A proline sits within a helix on the surface of our target, a monooxygenase from Alphaproteobacteria. Together with a neighbouring methionine and a nearby tryptophan, it forms a greasy patch bordered by charged side chains.

The target sequence: MILKIYLIKLVLAYLVKNLLRGGSKLFVVIVKFKIPDDLNSNDIKKKFQETAPMYQETTGLIRKNYLLNKDKNIAGGVYIFDNSKNAHVWFDQSRIKWLTERYSEPEVSYFYSPVEVNNSDNKINIS

The starting binder, a nanobody: QWQLVESGGGLVQAGGSLRLSCTASGFTLSTAFIGWYRQTAGNEREWVAFIFSDGSTTYADSVKGRFTISRDNAKNTVYLQMNSLKPEDTAVYYCAAFSIDESERSWGQGTPVTVSS

Numbering runs sequentially along each chain, not by an antibody scheme. Every structure and outcome here comes from computation, with nothing measured at the bench.

At the start, binder Phe33 and Phe98 rest against that proline, target Pro53, while Phe50 and Phe52 of the binder's CDR2 loop cover target Met54. Each trial edits the working design, meaning the best so far, and is compared with it.

## Trial 1: T58E, F98W, R105W

These three edits are flagged as a possible no-op for predicted affinity. Binder Glu58 replaces threonine's hydrogen bond to target Arg95 with a salt bridge and touches target Met54. Both new tryptophans lie against target Pro53, but binder Arg105's polar links to target Pro53, Gln56 and Glu57 disappear, as do those from binder Tyr37 to target Glu57 and binder Asp54 to target Lys47. Gains and losses may cancel, and the working design stays.

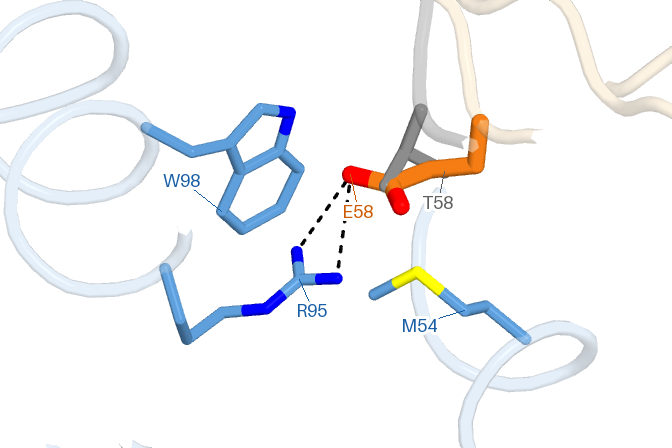
T58E beside target Met54, Arg95 and Trp98, with the old side chain gray, the new one orange and the target's residues blue. Each close-up shows one of several predicted models, with close polar atoms joined by dashes; the text goes by what most predictions agree on, which may be fewer bonds.

## Trial 2: F33M, F52D

The predicted outcome of F33M with F52D is a loss of target engagement. Binder Phe33 had touched target Glu50 and Pro53, and binder Phe52 had nestled among target Glu50, Thr51, Met54 and Trp98. The variant cannot be placed reliably and is dropped. A carboxylate probably suits that partly greasy, partly acidic spot poorly, though either edit could be responsible.

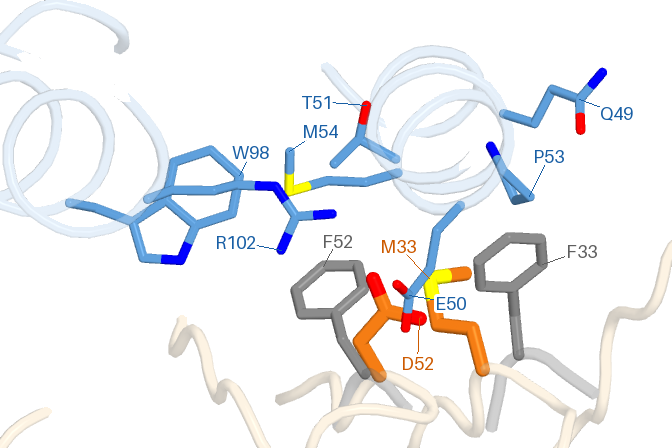
F52D and F33M overlaid on the earlier pose, near target Glu50, Pro53, Met54 and Trp98.

## Trial 3: F33T, I34L, F98Y

For this variant, we'd expect stronger binding than the working design's. In CDR1, the smaller Thr33 still touches target Pro53 and adds a hydrogen bond to the backbone of target Glu50. Binder Tyr98 keeps a ring on the proline, and binder Ile100 now reaches target Lys46. Binder position 34 makes no lasting contact before or after. The new hydrogen bond plausibly helps, but no edit is isolated, and all three carry forward.

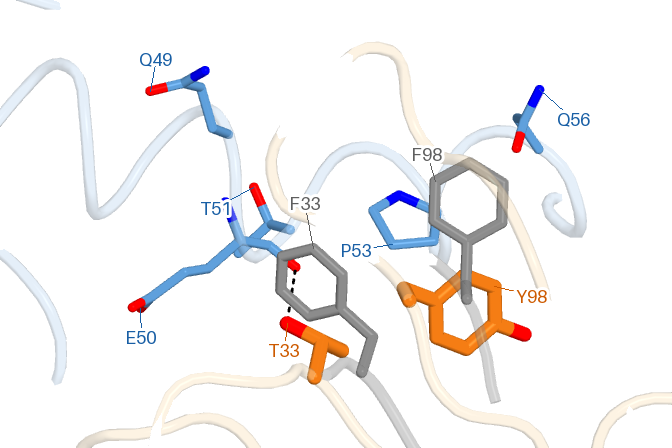
F33T and F98Y near target Glu50, Pro53 and Gln56.

## Trial 4: Y98S

Y98S is flagged for a possible loss of predicted affinity. Tyr98, in the binder's CDR3, had leaned on target Pro53, and with serine there is no trustworthy pose. Aromatic rings stack well against proline, and serine is probably too small to substitute. Tyrosine stays.

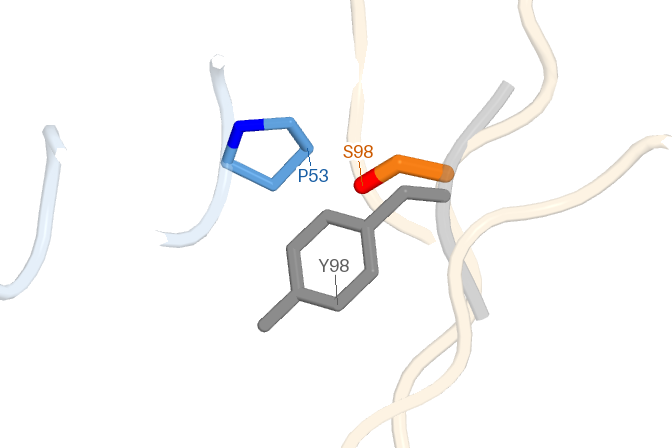
Y98S beside target Pro53.

## Trial 5: S53Y, Y98M, I100Q

The modelled outcome of these edits is a large loss of engagement. Binder Ser53 had hydrogen-bonded to target Glu50, binder Tyr98 had met the proline, and binder Ile100 had contacted target Lys46 and Gln49. Crowding at binder position 53 or lost nonpolar packing could be to blame, but the new geometry is too uncertain to tell. None is kept.

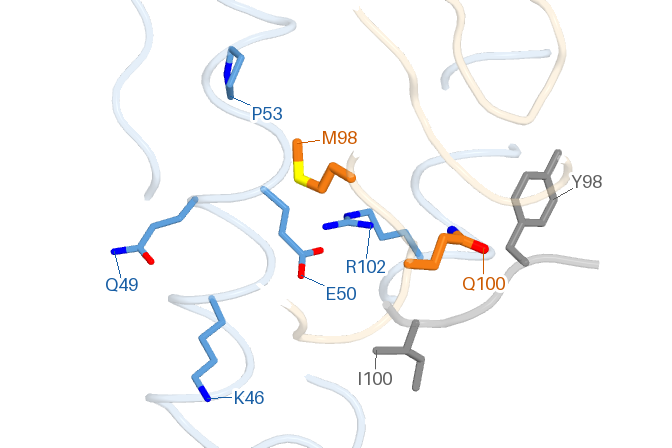
I100Q and Y98M near target Lys46, Gln49 and Pro53.

## Trial 6: S53T, I100L

With S53T and I100L, we'd expect binding on par with the working design's. Binder Thr53 preserves the hydrogen bond to target Glu50 and also presses against it. Binder Leu100 keeps isoleucine's packing partners and adds that same glutamate, but loses a backbone hydrogen bond to target Gln49. These conservative swaps seem tolerated, though neither is adopted.

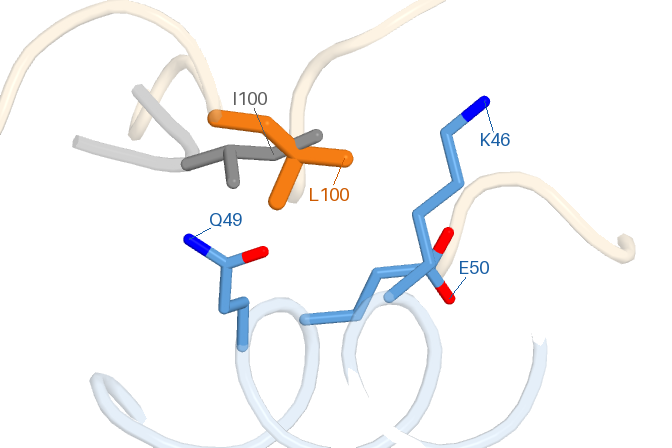
I100L beside target Lys46, Gln49 and Glu50.

## Trial 7: I100V, R105K

This pair is flagged for a possible gain in predicted affinity. Binder Val100 sits against target Gln49 and Glu50, giving up the contact with target Lys46 and the backbone hydrogen bond. Binder Lys105 only grazes target Pro53, Gln56 and Glu57, where arginine had made hydrogen bonds and a salt bridge. The contacts do not explain the gain. Both edits join the working design.

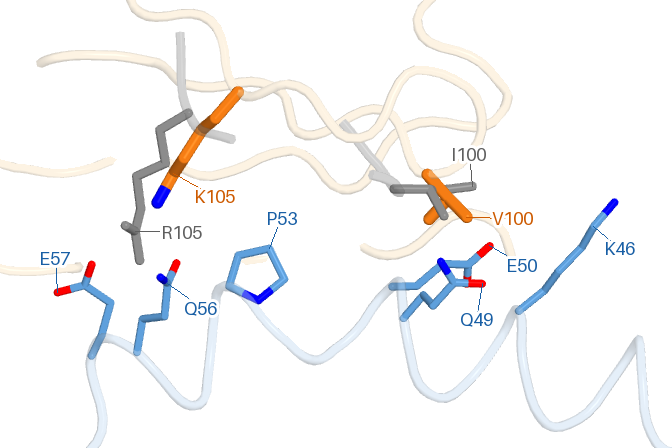
I100V and R105K near target Gln49, Glu50, Pro53, Gln56 and Glu57.

## Trial 8: T31S, F50L, D54R

For engagement of the target, the computed outcome is a large loss. Binder Thr31 had only brushed target Glu50, but binder Phe50 had spanned target Pro53, Met54 and Glu57, and binder Asp54 had formed salt bridges with target Lys47 and Arg102. No dependable pose emerges. Arginine facing two positive charges is a likely liability, as is the missing ring, and the edits are discarded.

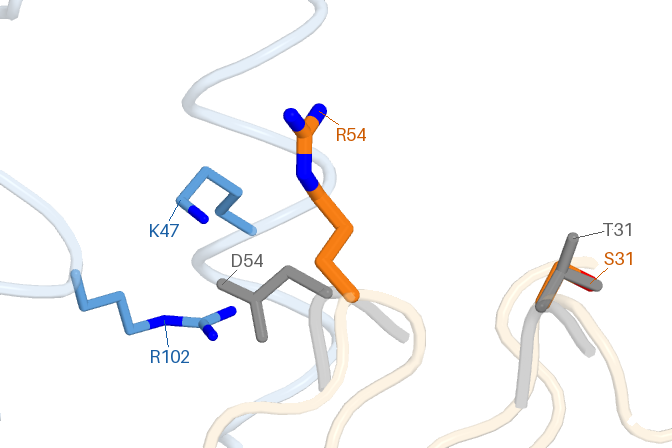
D54R and T31S overlaid on the earlier pose, with target Lys47 and Arg102.

## Trial 9: F52S, S56Q, Y98V

Here we'd expect far weaker binding than the working design's. The edits remove the binder's rings from target Met54 and Trp98 on one side and target Pro53 on the other, and replace binder Ser56, a hydrogen-bond partner of target Arg102. Lost aromatic packing is a reasonable guess, although the variant's placement is unresolved. The working design stands.

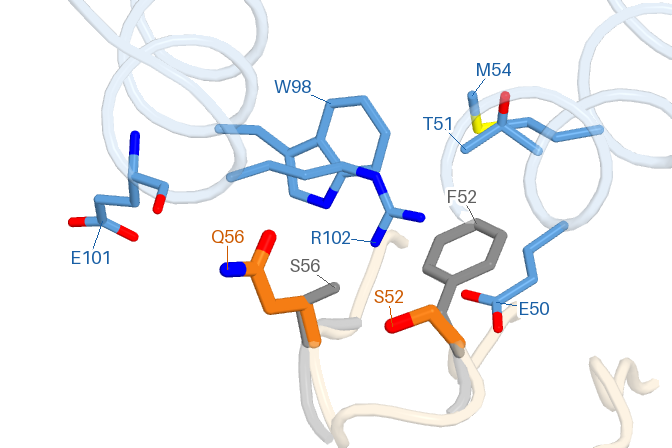
F52S and S56Q overlaid on the earlier pose, near target Met54, Trp98 and Arg102.

## Trial 10: T33F, K105R

T33F with K105R is flagged for a possible drop in predicted affinity. Binder Phe33 loses threonine's hydrogen bond to the target Glu50 backbone and finds no stable contact, while binder Arg105 hydrogen-bonds to target Gln56. Elsewhere, binder Ser53 gains a backbone hydrogen bond to target Glu50, and binder Lys64 loses its bond to target Ser94. The result fits a preference for threonine without proving it, and neither edit stays.

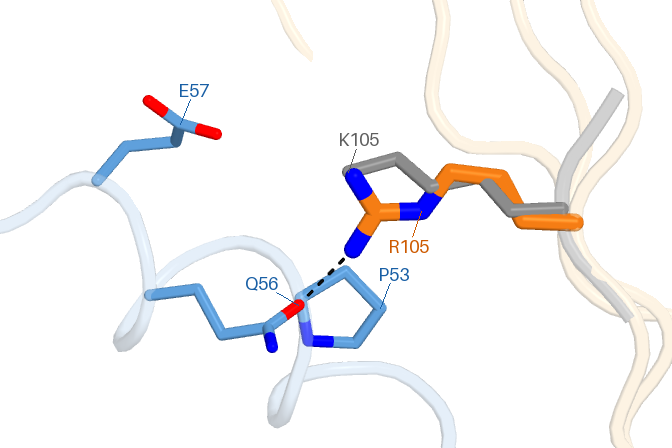
K105R beside target Pro53, Gln56 and Glu57.

## Trial 11: S103N

The predicted outcome of S103N is improved engagement. Neither serine nor asparagine at this CDR3 position touches the target consistently. Binder Val100 gains a backbone hydrogen bond to target Gln49, while binder Lys64 loses its salt bridge with target Asp92. The benefit may be indirect, through the shape of the loop. Asn103 carries forward.

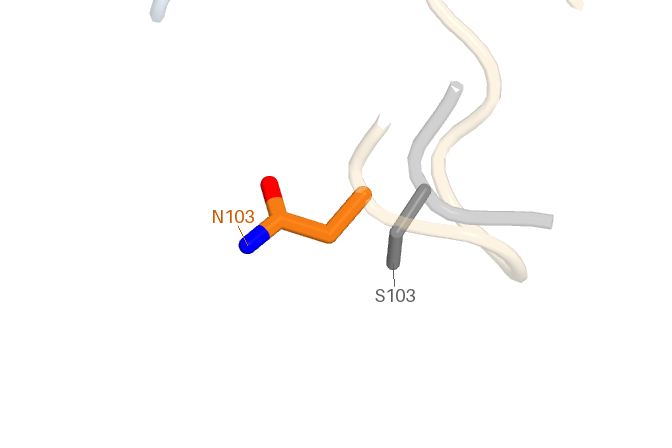
S103N, with no target residue close enough to be drawn.

## Trial 12: S53Y, T57F, Y98F

For this combination, we'd expect much weaker binding. Beforehand, binder Ser53 bonds to target Glu50, binder Thr57 makes a backbone hydrogen bond to target Trp98, and binder Tyr98 meets the proline. Afterwards, no pose is convincing. Since binder position 98 keeps a ring, as it had at the start, suspicion leans toward the bulky CDR2 edits. All three are set aside.

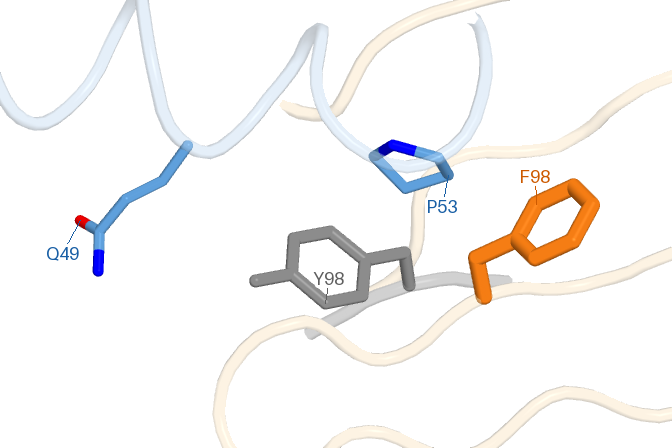
Y98F near target Gln49 and Pro53.

## Trial 13: T33F, V100I

These edits are flagged for a possible loss of modelled affinity. Binder Phe33 touches target Pro53 but gives up the hydrogen bond to the target Glu50 backbone. Binder Ile100 retains only its packing against target Gln49, and binder Phe50 slips off the proline. New salt bridges from binder Lys64 to target Asp92 and binder Lys105 to target Glu57 apparently fail to compensate, so threonine and valine remain.

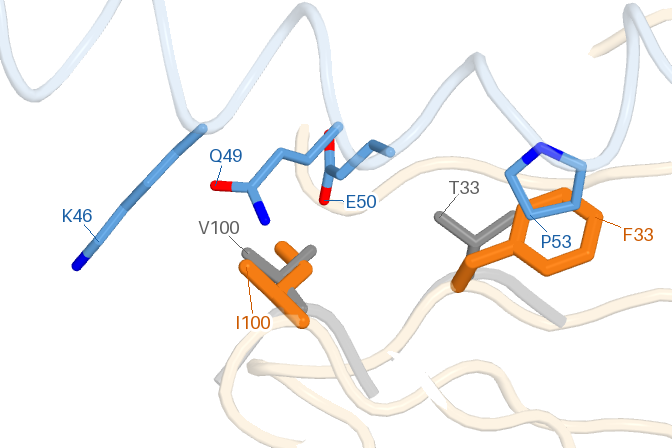
V100I and T33F near target Lys46, Gln49, Glu50 and Pro53.

## Trial 14: F50I, T58Y, Y98I

The computed outcome of this trio is a steep loss of engagement. Isoleucines replace both binder rings on target Pro53, and tyrosine replaces binder Thr58, which had touched target Met54 and hydrogen-bonded to target Arg95. Branched side chains may cover the proline less well than flat rings, but there is no reliable pose to check. Nothing is retained.

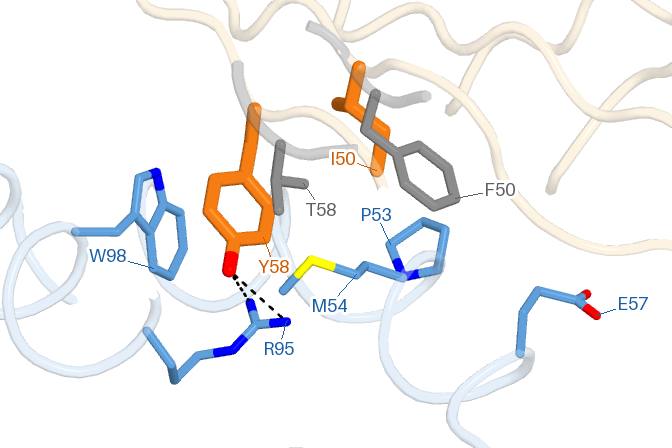
T58Y and F50I near target Pro53, Met54, Glu57 and Arg95.

## Trial 15: T58E, K105N

With T58E and K105N, we'd expect weaker binding than the working design's. Binder Glu58 again trades a hydrogen bond for a salt bridge with target Arg95, and binder Asn105 loses lysine's faint contacts. Three binder residues also lose partners: Tyr37 leaves target Glu57, Asp54 leaves target Lys47, and Thr57 leaves target Trp98. That may outweigh the new bridge, and the pair is dropped.

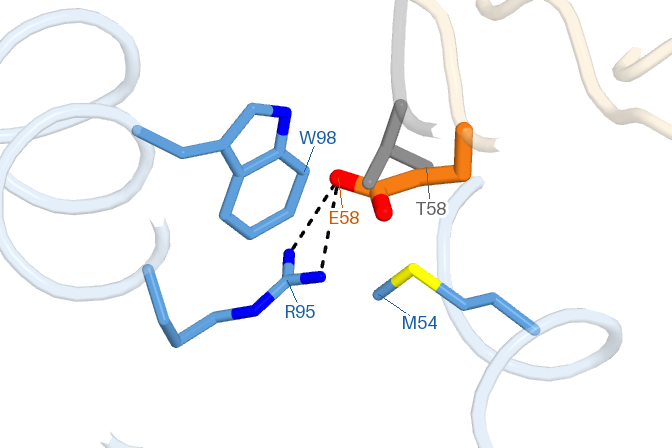
T58E beside target Met54, Arg95 and Trp98.

## Trial 16: F52S

F52S is flagged for a possible large loss of predicted affinity. Binder Phe52 had contacted target Glu50, Thr51, Met54 and Trp98, whereas serine reaches only the glutamate. The hydrogen bonds from binder Thr57 to target Trp98 and binder Thr58 to target Arg95 vanish too. This lone edit suggests that the ring both fills a hydrophobic hollow and positions the rest of CDR2. Phenylalanine stays.

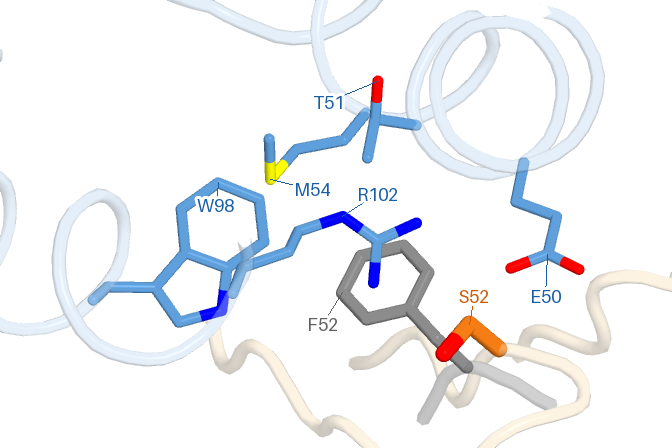
F52S among target Glu50, Thr51, Met54, Trp98 and Arg102.

## What this target wants

The best design overall comes from trial 11 and carries F33T, I34L, F98Y, I100V, S103N and R105K. It is predicted to bind far better than the start, with moderate confidence in its modelled interface.

Its sequence: QWQLVESGGGLVQAGGSLRLSCTASGFTLSTATLGWYRQTAGNEREWVAFIFSDGSTTYADSVKGRFTISRDNAKNTVYLQMNSLKPEDTAVYYCAAYSVDENEKSWGQGTPVTVSS

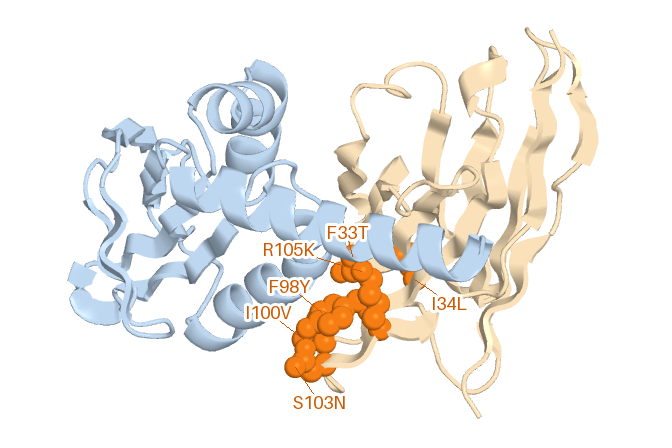
The whole final complex, with the target pale blue, the binder pale orange and side chains that differ from the start as orange spheres.

The predictions favor an aromatic core, with binder Phe52 against target Met54 and Trp98, and binder Tyr98 and Phe50 against target Pro53. Single edits support the first two rings, while the case for binder Phe50 rests on combined edits.

Around that core, they favor compact binder side chains, although these are only tested in groups: Thr33 and Ser53 hydrogen-bonding to target Glu50, Thr58 bonding to target Arg95, Val100 beside target Gln49, and acidic Asp54 between target Lys47 and Arg102. Binder Asn103 helps without any steady contact.

The changes to avoid are shrinking the core rings to serine and, more tentatively, swapping them for aliphatic side chains, putting bulky rings at binder positions 33, 53, 57 or 58, or reversing the charge at binder position 54. An extra salt bridge at the rim is no guarantee of better predicted binding.